# A minibinder against ferrous iron transport protein A

The starting design is a 66-residue minibinder that lays its second helix and a short strand against the target, bacterial ferrous iron transport protein A. Every structure and outcome here comes from computation, and none from measurement.

Target sequence: MENSTNSNTLPQQTLADLRPGQSGVVVALHSQGPERRRMMDLGMVPGTRITMEMNSPLGDPVAYRVRGALVALRQEQARLVWITDAPIEGEVQAP

Starting binder sequence: PPESLEERILRIIKERVKKEAKKEKSPAAQRKAVIRIILEVVAEHDDDEGDKTFTVDEEELLKLLQ

Predicted structure:
Amino acid sequence: MENSTNSNTLPQQTLADLRPGQSGVVVALHSQGPERRRMMDLGMVPGTRITMEMNSPLGDPVAYRVRGALVALRQEQARLVWITDAPIEGEVQAP
Amino acid sequence: PPESLEERILRIIKERVKKEAKKEKSPAAQRKAVIRIILEVVAEHDDDEGDKTFTVDEEELLKLLQ
């Protein structure tokens, strides 16, 4: 029947798409190098729920909450963290 | 080697948290102030040639309010 998420999911969803108070569950982390290692150590791995807390007036950086820690990411970094807007465990559809 | 950019940013954040966030009237307001301070300092001191990833352990900052 319904075979889709909302039309809002047609483009790849990333942390950069969250607004204050919204959460997403990580499906992939595409950061590279030392940045990737650091982000993984903070818990930005598939299955983790991340909440957007606050953005700067200029749009960068943006504050996210990961496992109780606060992480400031620039939008270019946030676009590398792919998420699903459906908080349903076991249903990870994004690449 | 001298203090890194990340170390300098973190030091400034800690100083501002102790002075500014403590004056907030509730724990929720204090947390919001901590987040605001982090964003302001990172934006003011982080340039394009530095480390693009800045991370802060909120628990460490919240301890400064205790």

The binder's second helix rests Ile35, Ile38, Leu39 and Val42 on a target surface that includes Met54, Pro61 and Leu70. Binder Phe54 and Val56 pair backbones with target Ala72 and Leu70, while binder Asp46, Asp51, Lys52 and Glu58 form salt bridges. Each trial mutates the binder and is compared with the best design so far.

## The loop and the third helix

What happens when Asp47Phe, Lys52Tyr and Glu58Tyr add three aromatic rings? The design performs about the same in silico and is set aside. Phe47 finds target Ala72, Tyr52 packs on target Arg74, and Tyr58 pairs backbones with target Gly68. Salt bridges to target Glu76 and Arg65 disappear, so gains and losses may cancel.

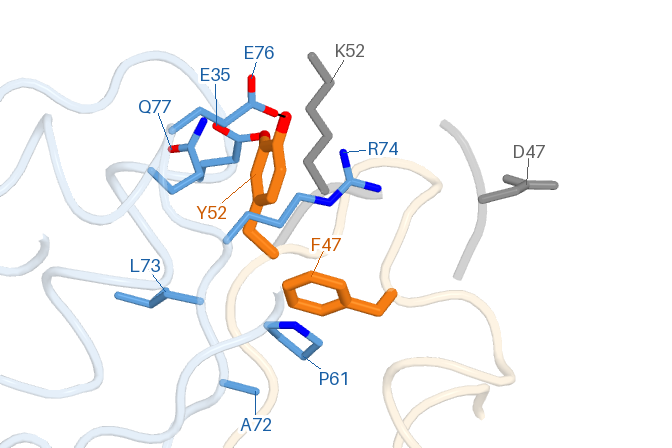
Lys52Tyr and Asp47Phe near target Ala72, Arg74 and Glu76, with old side chains gray, new ones orange and target residues blue. The close-ups each come from a single predicted structure, whose polar contacts are dashed; the text follows the consensus of the predictions, so the two can differ.

What does Lys52Asn do on its own? It leaves performance essentially level, and lysine stays. The shorter, neutral side chain gives up the bridge to target Glu76, and the backbone hydrogen bond to target Gln77 fades to a graze. Those contacts appear dispensable.

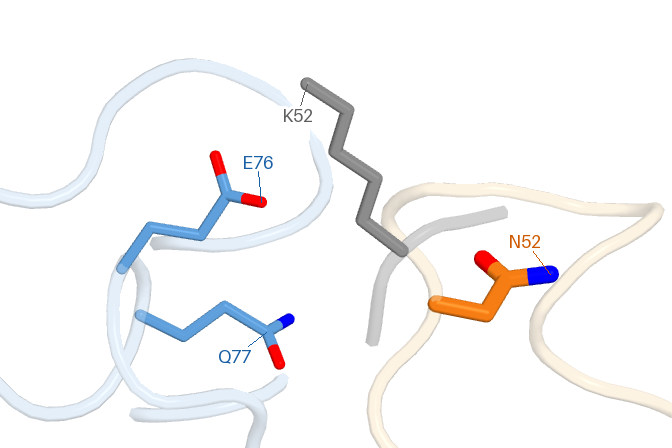
Lys52Asn beside target Glu76 and Gln77.

## The second helix

How does Arg36Leu fare? It matches the starting design and is not kept. Arginine only brushes target Met54, whereas leucine packs against it. Two nonpolar side chains suit each other, but this contact seems to add little.

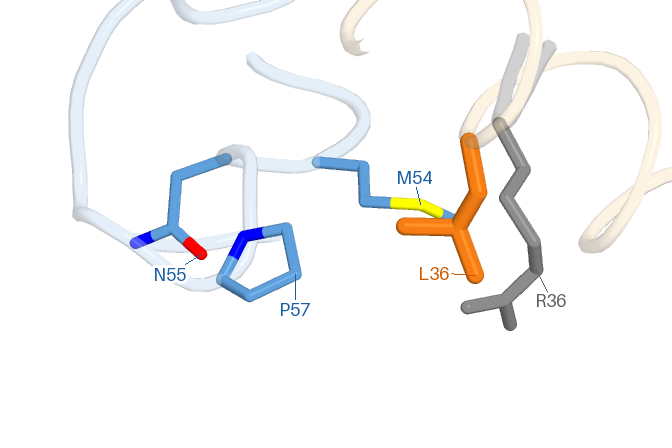
Arg36Leu with target Met54, Asn55 and Pro57.

And Leu39Arg, one turn along the helix? It underperforms by a wide margin in silico and is dropped. Leucine nestles among target Met54, Asn55, Pro61, Val62 and Ala63, but with arginine no reliable binding arrangement is predicted. A long, charged side chain probably cannot settle into this largely nonpolar pocket.

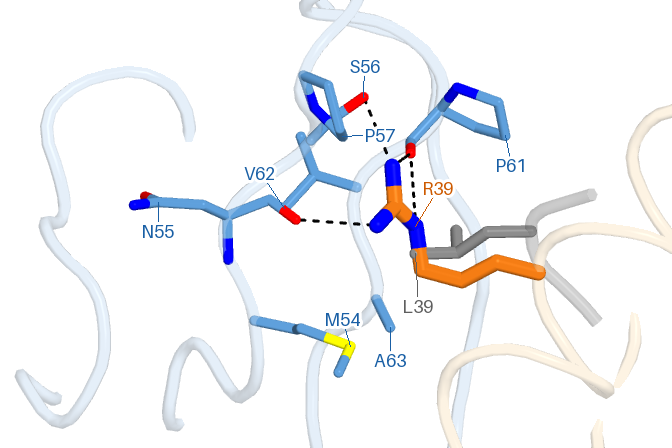
Leu39Arg with target Met54, Asn55, Pro61, Val62 and Ala63.

## Around the target's helical face

What comes of Glu6Met, in the binder's first helix? Performance hardly moves, and the mutation is left behind. Glutamate only skims target Arg38 and methionine finds no lasting partner, so there is little contact to lose.

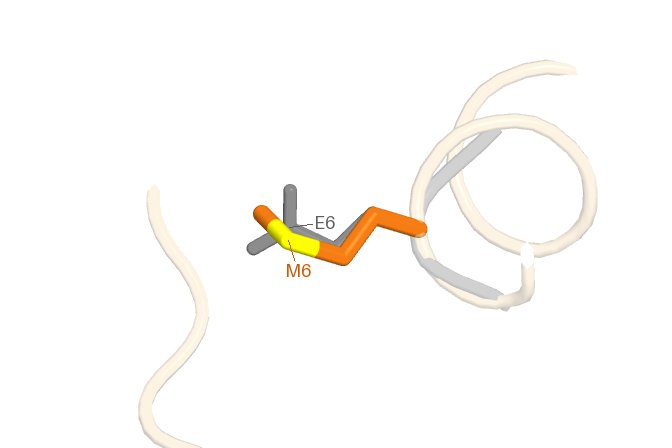
Glu6Met, with the old binder overlaid on the new pose and no target residue near enough to draw.

What about Thr53His, in the loop? It ties with the starting design, so threonine remains. The hydrogen bond to target Gln77 gives way to one with target Glu35, and the ring also packs on target Arg38, Val71 and Leu73. However, binder Asp51 loses its salt bridge and binder Thr55 leaves target Val71, which may offset the gain.

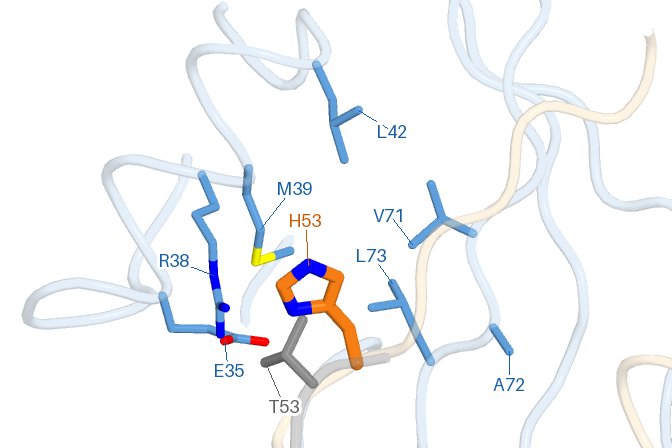
Thr53His among target Glu35, Arg38, Val71 and Leu73.

## The target's sheet and neighboring loops

How does the pocket respond to Leu39Met? The variant underperforms in silico and is discarded. Leucine's snug seat between target Met54 and Ala63 is replaced by an uncertain placement of the binder. Methionine is nonpolar too, but unbranched and more flexible, which suggests that shape matters alongside hydrophobicity.

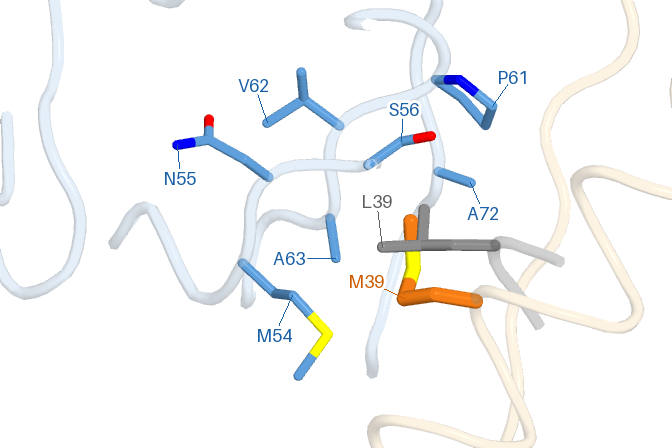
Leu39Met with target Met54, Pro61, Val62 and Ala63.

What does Glu58Tyr do without its earlier companions? The result is roughly even, and glutamate stays. A salt bridge with target Arg65 is traded for packing on target Leu70. Binder Val42 also shifts from target Pro61 to Ala72, and binder Asp51 nears the like-charged target Glu35.

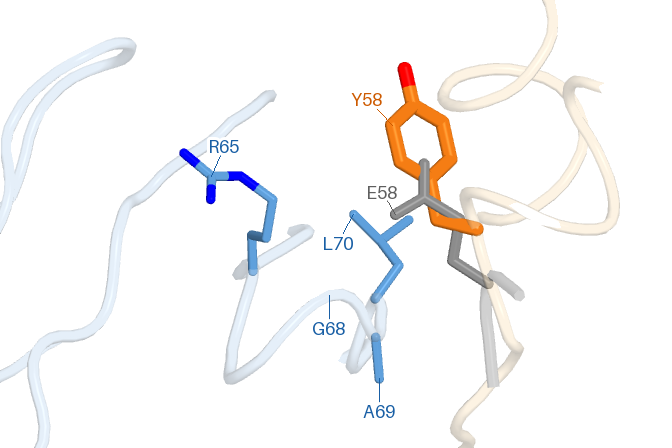
Glu58Tyr near target Arg65 and Leu70.

What follows from lengthening an acid with Asp46Glu? The design performs on a par with the start and is not retained. Either acid forms a salt bridge with target Arg74. Elsewhere, binder Thr53 gains packing on target Leu73 while binder Asp51 loses its bridge to target Arg38.

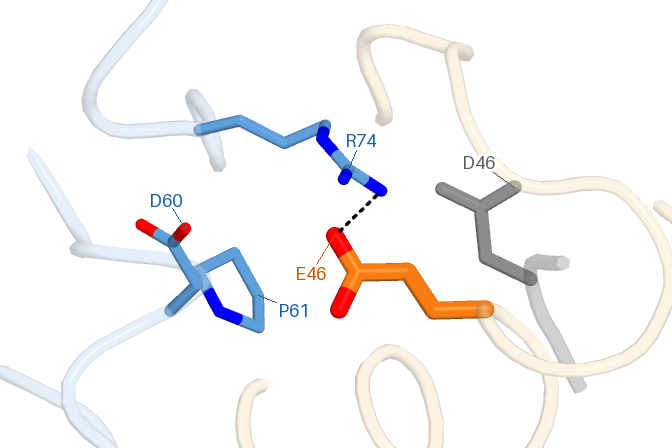
Asp46Glu with target Asp60, Pro61 and Arg74.

And removing that charge with Asp46Tyr? Again there is no appreciable difference, and aspartate stays. A backbone hydrogen bond to target Arg74 replaces the salt bridge, so the ion pair does not look essential.

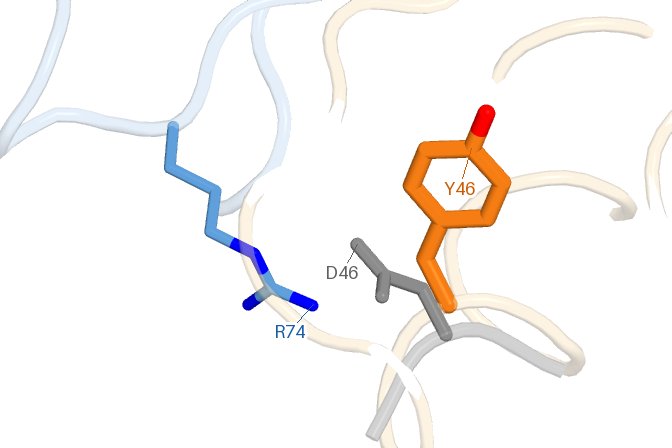
Asp46Tyr beside target Arg74.

Where does Arg36His leave the design? It finishes about level and is passed over. Like leucine, histidine turns a glancing touch on target Met54 into packing, to no evident benefit. Binder Thr53 picks up target Leu73, while binder Leu39 slips off target Asn55.

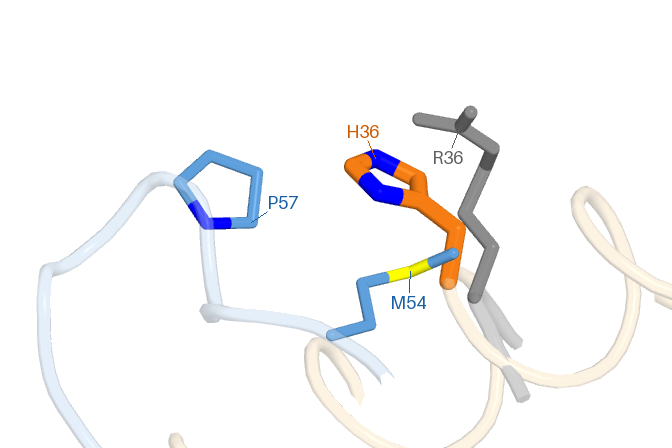
Arg36His with target Met54 and Pro57.

## The binder's strand and second helix

What happens with Ala43Asp, Thr55Ala and Asp57Thr together? This design far outperforms the start in silico and becomes the best design so far. At the helix end, Asp43 packs on target Pro61, which alanine only grazed. In the strand, Ala55 keeps threonine's packing on target Leu42 and Val71, and Thr57 lightly touches target Gly68 and Ala69, where aspartate had no steady partner.

Binder Val42 and Thr53 also gain packing on target Ala72 and Leu73, respectively. A less polar strand may lie more comfortably on this nonpolar surface, but no single mutation can be credited.

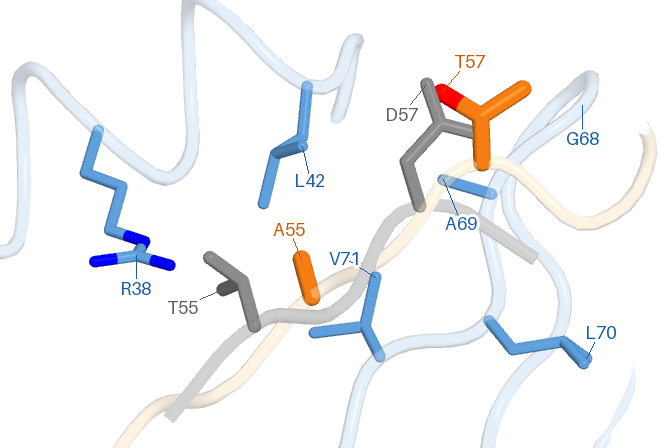
Thr55Ala and Asp57Thr along target Leu42, Gly68, Ala69 and Val71.

What do Ile35Tyr, Asp46Gln and Ala55Lys do to this new design? They underperform it in silico, and none is kept. Tyr35 retains isoleucine's contacts with target Glu53, Met54 and Leu70. Gln46 only skims target Arg74, as aspartate now does, and Lys55 adds target Ala69 to its partners. Extra bulk or a charge on nonpolar surface could be costly, though the contacts show no clear cause.

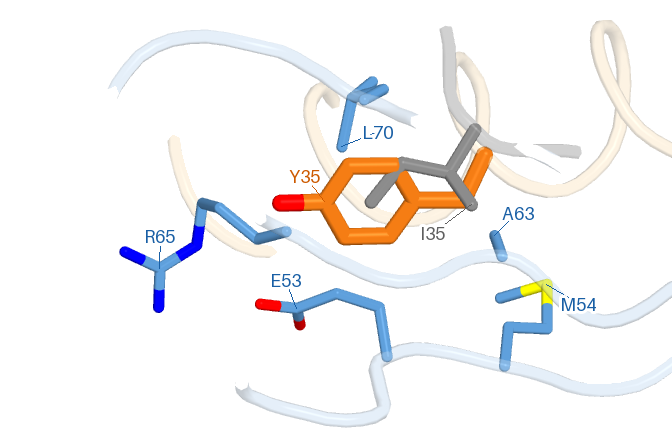
Ile35Tyr with target Glu53, Met54 and Leu70.

How does a neutral, polar residue fare in the pocket, with Leu39Gln? It underperforms, and leucine stays. Glutamine hydrogen-bonds to the backbone of target Met54, Asn55 and Pro61, but no longer packs on target Val62 and Ala63. Binder Ile38 and Glu58 lose target Leu70, and binder Val42 loses target Ala72. The new hydrogen bonds apparently cannot repay the lost nonpolar fit.

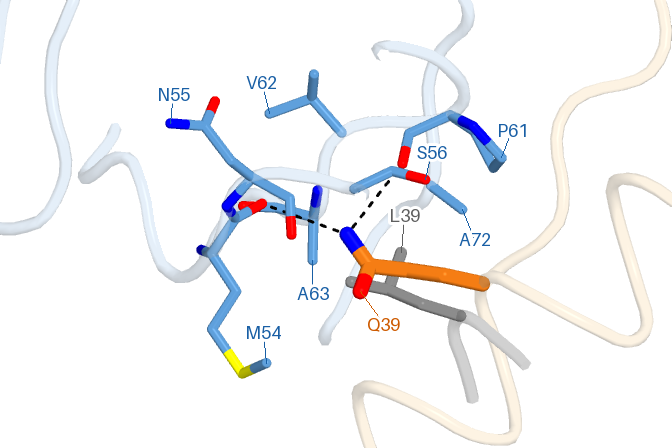
Leu39Gln with target Met54, Asn55, Ser56 and Pro61.

What about Leu39Phe, combined with Val56Ala and Glu59Asp? The design underperforms heavily in silico and is abandoned. With no dependable pose, neither the pocket packing nor binder Val56's backbone bond to target Leu70 can be confirmed. Binder Glu59 had no stable contact to begin with. The ring may crowd the pocket, and alanine favors strands less than valine does, but the effects cannot be separated.

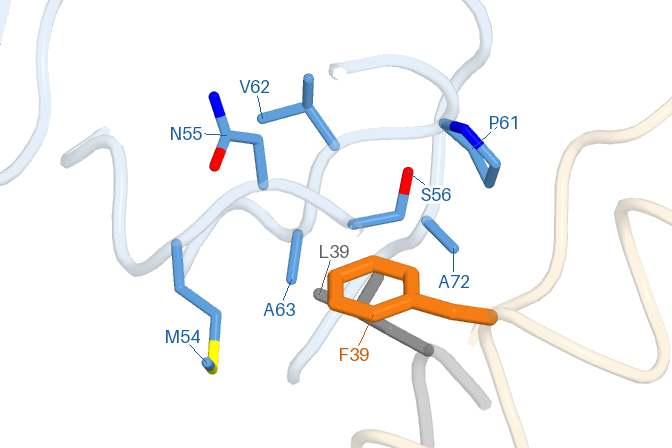
Leu39Phe with target Met54, Pro61, Val62 and Ala63.

How do Ile35Glu, Leu39Met and Phe54Trp fare together? They also underperform by a large margin and are dropped. The placement is uncertain, putting in doubt both the helix packing and binder Phe54's backbone bond to target Ala72. Leu39Met already cost something alone on the starting design. An acid where isoleucine met target Glu53 and Leu70 could add repulsion, though its share is unknown.

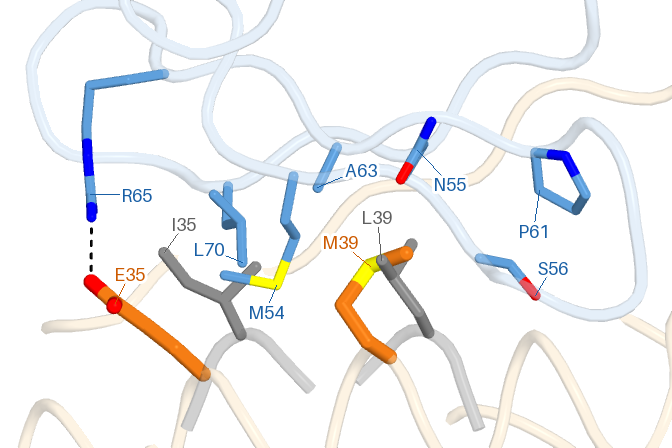
Leu39Met and Ile35Glu near target Met54, Pro61 and Leu70.

What results from Glu6Tyr, Lys32Gly and Arg36Trp? The combination underperforms in silico and is not carried forward. Tyr6 forfeits the salt bridge that glutamate makes to target Arg38 in the best design so far. Gly32, like lysine here, only brushes target Met54, while Trp36 moves onto target Pro57. The lost bridge or glycine's tendency to loosen helices might be responsible.

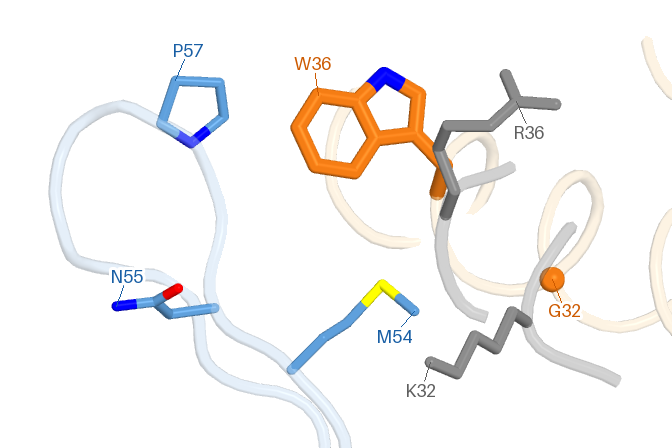
Arg36Trp and Lys32Gly near target Met54, Asn55 and Pro57.

## The loop against the target's helices

What does Thr53Ile do? It outperforms the best design so far in silico and takes its place. Threonine packed on target Leu73 and hydrogen-bonded to target Gln77. Isoleucine gives up that bond, keeps Leu73, adds packing on target Arg38 and Met39, and makes a backbone hydrogen bond to that arginine.

Elsewhere, binder Arg31 gains a salt bridge to target Glu53, binder Glu6 loses its own, and packing around target Leu70 and Ala72 shifts. Since the more polar histidine brought no gain on the starting design, a branched, nonpolar side chain seems to suit this hollow.

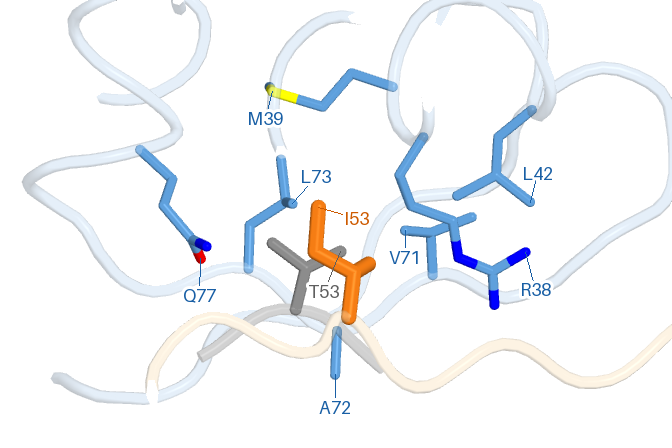
Thr53Ile among target Arg38, Met39, Leu73 and Gln77.

And what if Asp51Gly removes a side chain altogether? The variant outperforms the Ile53 design in silico and is kept. Aspartate, originally bridged to target Arg38, had come to lie near the like-charged target Glu35. Glycine removes that pairing and makes a backbone hydrogen bond to target Gln77. Binder Ile38 and Val42 regain target Leu70 and Ala72, while binder Val56 and Leu61 stop packing on that leucine. Relieved repulsion and a more pliable loop are plausible explanations.

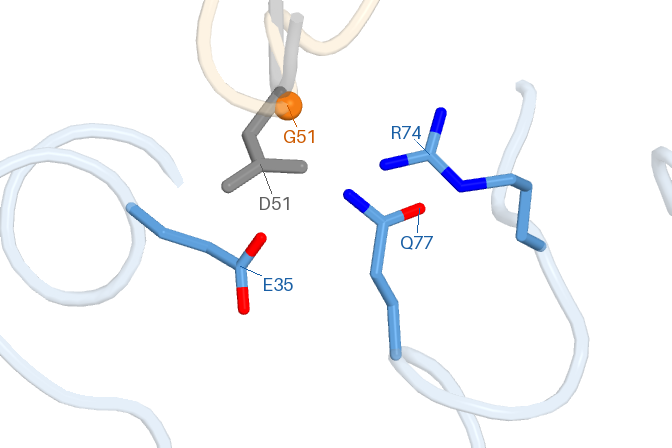
Asp51Gly with target Glu35, Arg74 and Gln77.

## The whole interface

The best design overall carries Ala43Asp, Asp51Gly, Thr53Ile, Thr55Ala and Asp57Thr. It far outperforms the starting design in silico, with a confidently predicted interface.

Final binder sequence: PPESLEERILRIIKERVKKEAKKEKSPAAQRKAVIRIILEVVDEHDDDEGGKIFAVTEEELLKLLQ

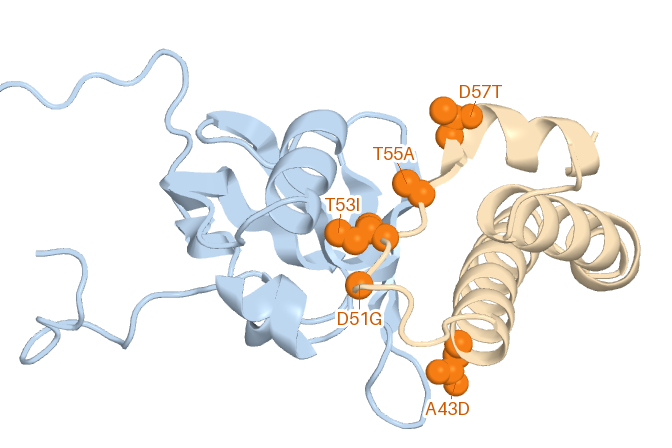
The final complex, with the target pale blue, the binder pale orange and side chains that differ from the start as orange spheres.

The predictions favor a nonpolar helix face beside a paired strand. Binder position 39 prefers leucine in the pocket lined by target Met54, Pro61 and Ala63, flanked by binder Ile35, Ile38 and Val42. The backbones of binder Phe54 and Val56 hold target Ala72 and Leu70. Binder position 53 favors isoleucine against target Arg38, Met39 and Leu73, with glycine at binder position 51. Asp43, Ala55 and Thr57 in the binder are supported only as a group.

Individual salt bridges from binder positions 46, 52 and 58 appear replaceable, and extra packing from position 36 brings no predicted gain. The models argue against a charged, polar or unbranched substitute for binder Leu39, and against an acid close to target Glu35. More tentatively, they discourage bulky or charged replacements for binder Ile35 and glycine within the second helix.